# Mutational analysis of a minibinder against the ferredoxin-type protein NapF

Target, NapF from Alphaproteobacteria: MSHKPARRSFLRGRFTRSNVMRPPGALTPDDFAETCTKCDACIKACPEAIIFHDEDGLPKVDLAKGECTFCGVCASVCEPEAILPASGWNWRAKPTSSCLNLQGITCRTCEDQCEQRAIRFRPQLNGRADITFDSDSCIGCGACAAACPAGAVAFHQVTPQHSEEKPC

Starting minibinder: QELEREIRRGRRRVERLTRRYMRFNRRVAREDGEDLSEDEIKAKALDITLMAISNMYKNPEVRRVLIEKALRVLQ

The site lay mostly on loops of NapF. Helix 1 of the binder faced target Cys46 and Pro47 and presented arginines to the acidic Glu48, Glu67 and Glu115, while helix 2 covered target Thr69, Phe70, Cys71 and Ile139. All structures and binding changes described here were computed from predicted interfaces, not measured. Each design was compared with the best so far, called the parent sequence, and all mutations were in the binder.

## 1. E2F

Glu2, at the start of helix 1, only grazed target Arg117. With phenylalanine there, the design came out behind in the prediction and was dropped. It could not be placed reliably on the target, and so marginal a contact does not explain the loss.

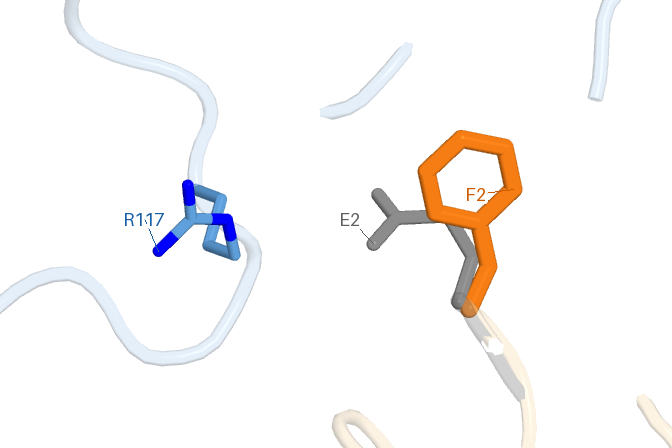
E2F overlaid on the parent pose near target Arg117, with the old side chain gray, the new one orange and target residues blue. Throughout, dashed lines are the polar contacts of just the one model drawn; only those that persist from model to model count as bonds in the text.

## 2. R20K

Arg20 in helix 1 formed salt bridges with target Glu48 and Glu67. Lysine was predicted to strengthen binding, and this design became the parent sequence. Lys20 paired with Glu48 alone, so a compact charged tip directed at that carboxylate may suit the position better than a shared guanidinium group.

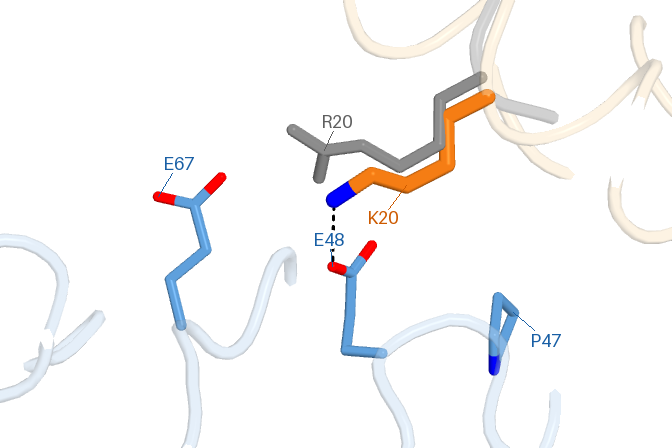
R20K with target Pro47, Glu48 and Glu67.

## 3. K20H

Histidine next replaced Lys20, the partner of target Glu48. By the model, this design was far less likely to bind, and lysine stayed. No dependable pose emerged, but histidine, being shorter and mostly neutral, probably could not sustain the salt bridge.

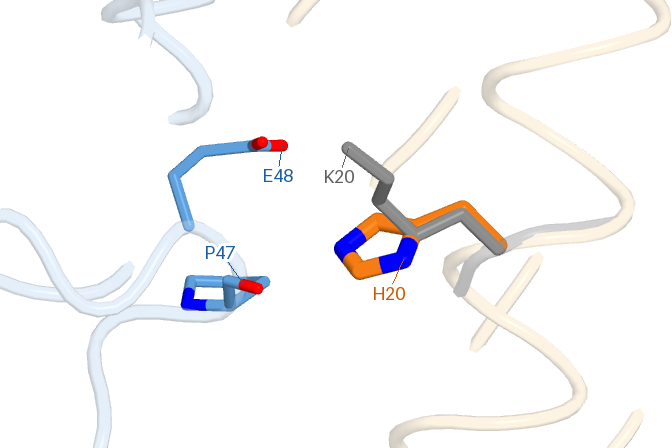
K20H overlaid on the parent pose, with target Pro47 and Glu48.

## 4. R13Y

Arg13 in helix 1 formed salt bridges with target Glu67 and Glu115. Tyrosine was predicted to weaken binding and was not kept. It lay against both glutamates and hydrogen-bonded to Glu67, which apparently did not make up for the lost charge pairing.

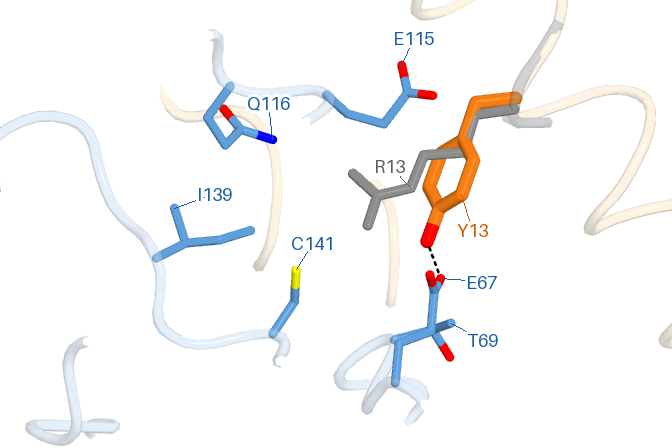
R13Y with nearby target residues, including Glu67 and Glu115.

## 5. Y21L

Tyr21 in helix 1 rested against target Pro47 and hydrogen-bonded to Thr69. The leucine design fell far behind in the prediction and was discarded. Its binding mode was uncertain, though leucine offers neither a flat ring for the proline nor a polar group for hydrogen bonding.

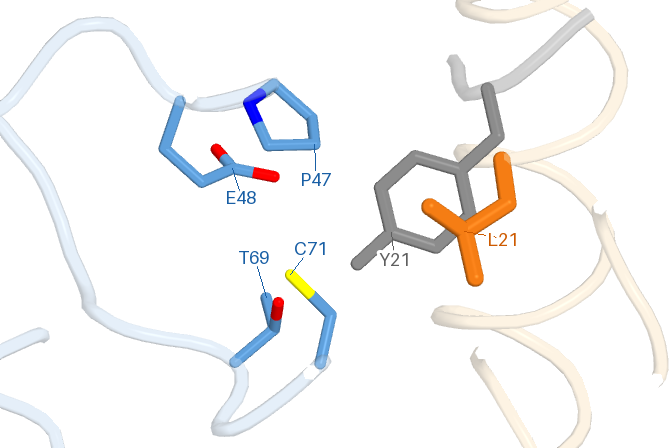
Y21L with target Pro47, Glu48, Thr69 and Cys71.

## 6. R13L

Leucine was substituted for Arg13, which bridged target Glu67 and Glu115. The model rated this design less likely to bind, leaving the parent sequence unchanged. Leu13 merely touched Glu115. Like tyrosine, it put a largely hydrophobic group beside carboxylates, which was probably unfavorable.

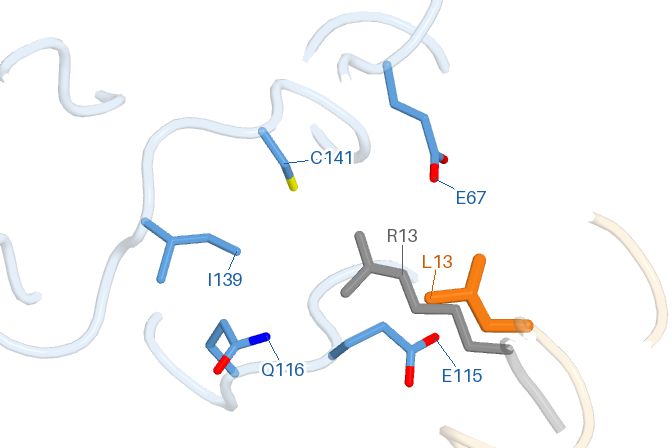
R13L with nearby target residues, including Glu67 and Glu115.

## 7. R9Y

Arg9 in helix 1 hydrogen-bonded to the backbone of target Glu115 and lay against the like-charged Arg117. Tyrosine left predicted binding about level and was not adopted. Tyr9 leaned on Glu115, and relief of charge repulsion may have offset the lost hydrogen bond.

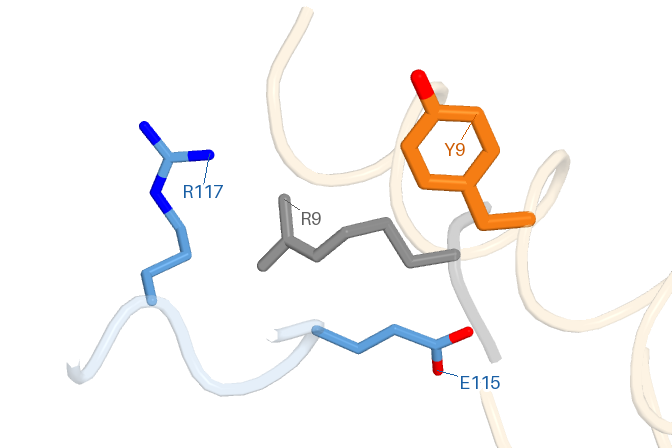
R9Y with target Glu115 and Arg117.

## 8. Y21H

Histidine took the place of Tyr21, which contacted target Pro47 and Thr69. The prediction was essentially unchanged, so tyrosine remained. His21 hydrogen-bonded to target Glu48 instead, while binder Arg9 gained a salt bridge with Glu115 and binder Ile48 lost touch with Cys71 and Val73. Set against leucine, this suggested that position 21 suits a ring able to hydrogen-bond.

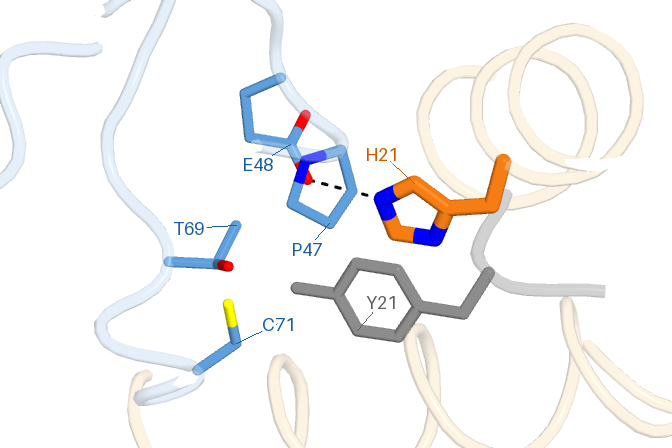
Y21H with target Pro47, Glu48, Thr69 and Cys71.

## 9. R13L, K20I and A52M

Arg13 and Lys20 supplied salt bridges to the target's glutamates, and Ala52 in helix 2 sat against target Thr69 and Cys71. Together, the mutations were predicted to weaken binding sharply, and none was retained. The model found no reliable pose. Lost charges and crowding at position 52 were both plausible causes, but only R13L had been tested alone.

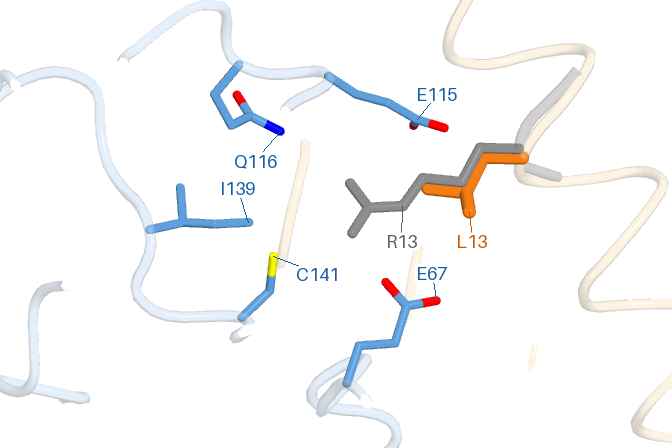
R13L from this design, overlaid on the parent pose near target Glu67 and Glu115.

## 10. R16L, Y21F and F24L

In helix 1, Arg16 paired with target Glu67 and Glu115, Tyr21 contacted Pro47 and Thr69, and Phe24 covered Ala45, Cys46 and Pro47. This design was much less likely to bind, by the model, and was set aside. Its placement was unresolved. A charge, a hydroxyl and an aromatic ring were removed at once, so no single mutation could be blamed.

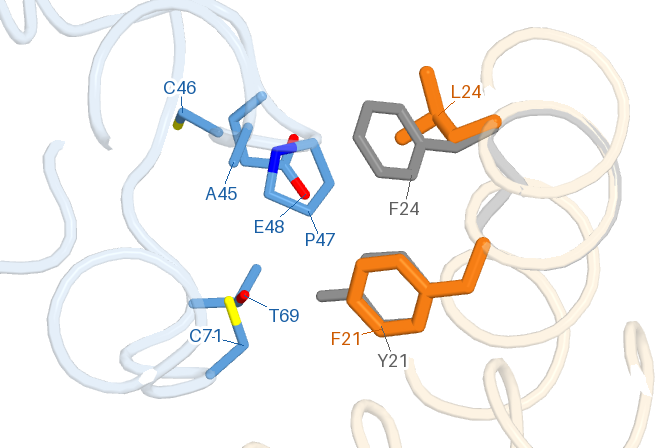
Y21F and F24L overlaid on the parent pose, with target residues including Ala45, Pro47 and Thr69.

## 11. A52S

Ala52 made close contact with target Thr69 and Cys71. Serine came out ahead in the prediction and entered the parent sequence. Ser52 hydrogen-bonded to both the backbone and the side chain of Thr69, probably satisfying the loop's polar groups while adding little bulk.

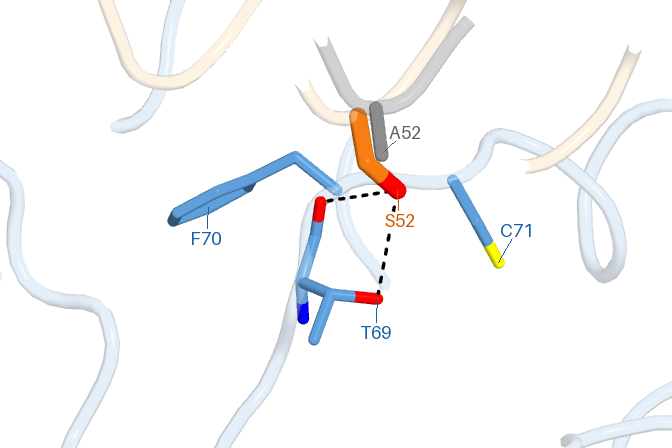
A52S with target Thr69, Phe70 and Cys71.

## 12. F24H

Phe24 lay over target Ala45 and Pro47. Histidine made binding more likely, by the model, and was carried forward. His24 preserved both contacts and added a hydrogen bond to the Ala45 backbone. This probably accounted for the gain, which came even though binder Tyr57 lost a hydrogen bond to target Glu115.

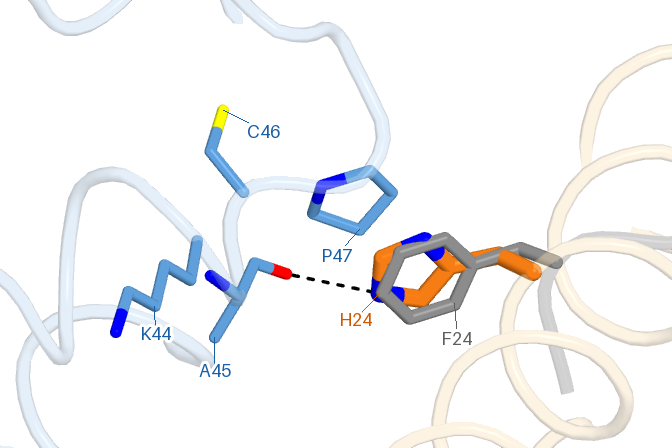
F24H with target Lys44, Ala45, Cys46 and Pro47.

## 13. M56W

Met56 in helix 2 nestled against target Thr69, Phe70 and Ile139. Weaker binding was predicted with tryptophan, so methionine stayed. Trp56 kept those neighbors and also reached target Cys141. The contacts did not explain the decline, although a rigid indole may fit less comfortably than a flexible chain.

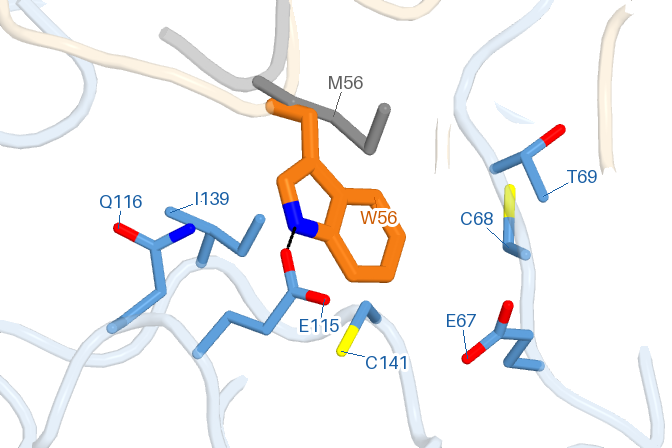
M56W with nearby target residues, including Thr69, Ile139 and Cys141.

## 14. S52F

Ser52 touched target Thr69 and hydrogen-bonded to its backbone. Phenylalanine put the design far behind in the prediction and was rejected. Phe52 still touched Thr69, but the hydrogen bond was gone and binder Met56 lost contact with that threonine. The large ring probably disturbed the close fit of helix 2.

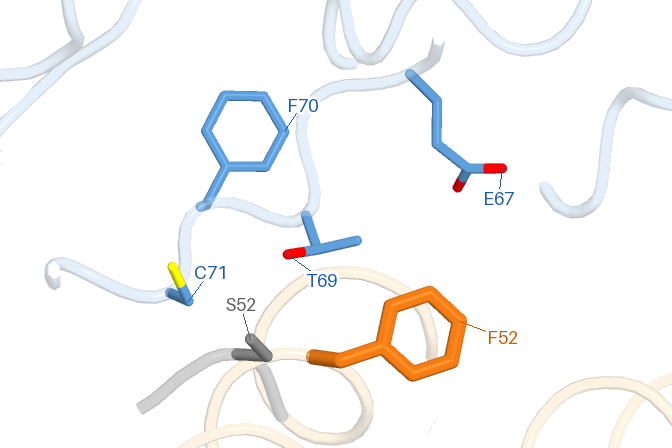
S52F with target Glu67, Thr69, Phe70 and Cys71.

## 15. R13N, V28M and I48N

Arg13 paired with target Glu67 and touched Glu115, Val28 in helix 1 had no consistent target contact, and Ile48 in helix 2 lay against target Cys71 and Val73. The combination was predicted to strengthen binding and became the parent sequence. Asn13 only brushed Glu115, Met28 reached Ala45, and Asn48 hydrogen-bonded to the Cys71 backbone.

Elsewhere, binder Ser52 gained a main-chain hydrogen bond with target Phe70, binder Asn55 lost its bond to that backbone, and binder Tyr57 regained its bond to Glu115. No mutation could be credited individually, but the predicted gain showed that Arg13 was dispensable in this setting.

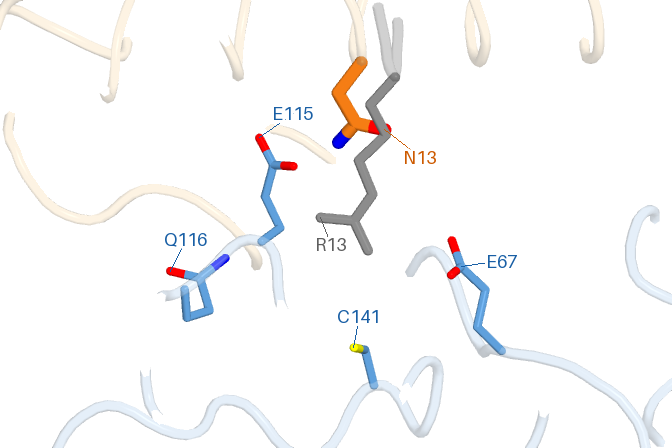
R13N with target Glu67, Glu115, Gln116 and Cys141.

## What the predictions favor at this site

The best design carried R13N, R20K, F24H, V28M, I48N and A52S. It had a confidently modelled interface and came out far ahead of the starting design in the prediction.

Final sequence: QELEREIRRGRRNVERLTRKYMRHNRRMAREDGEDLSEDEIKAKALDNTLMSISNMYKNPEVRRVLIEKALRVLQ

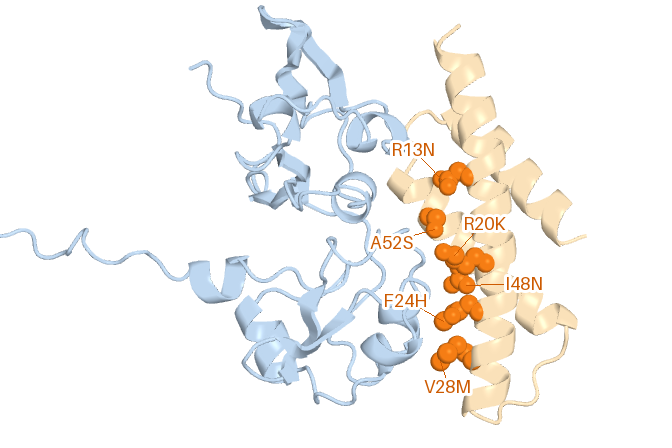
The final complex, with the target pale blue, the binder pale orange and side chains that differ from the start as orange spheres.

On helix 1, the predictions favored lysine at position 20, opposite target Glu48, and hydrogen-bonding rings near target Pro47: tyrosine or histidine at 21 and histidine at 24. Binder Arg16 paired with target Glu67 and binder Leu17 touched Thr69, though neither was varied alone.

On helix 2, they favored a small hydrogen-bonding residue at 52, against target Thr69, and methionine over tryptophan at 56, beside Phe70 and Ile139. Asn48 and Met28 added contacts with target Cys71 and Ala45, but were supported only in combination with Asn13.

The predictions argued against bulk at 52, leucine at 21, histidine at 20, phenylalanine at 2, and leucine or tyrosine at 13. Overall, they favored modestly sized polar groups that bond to the exposed backbone of NapF's loops over added hydrophobic bulk.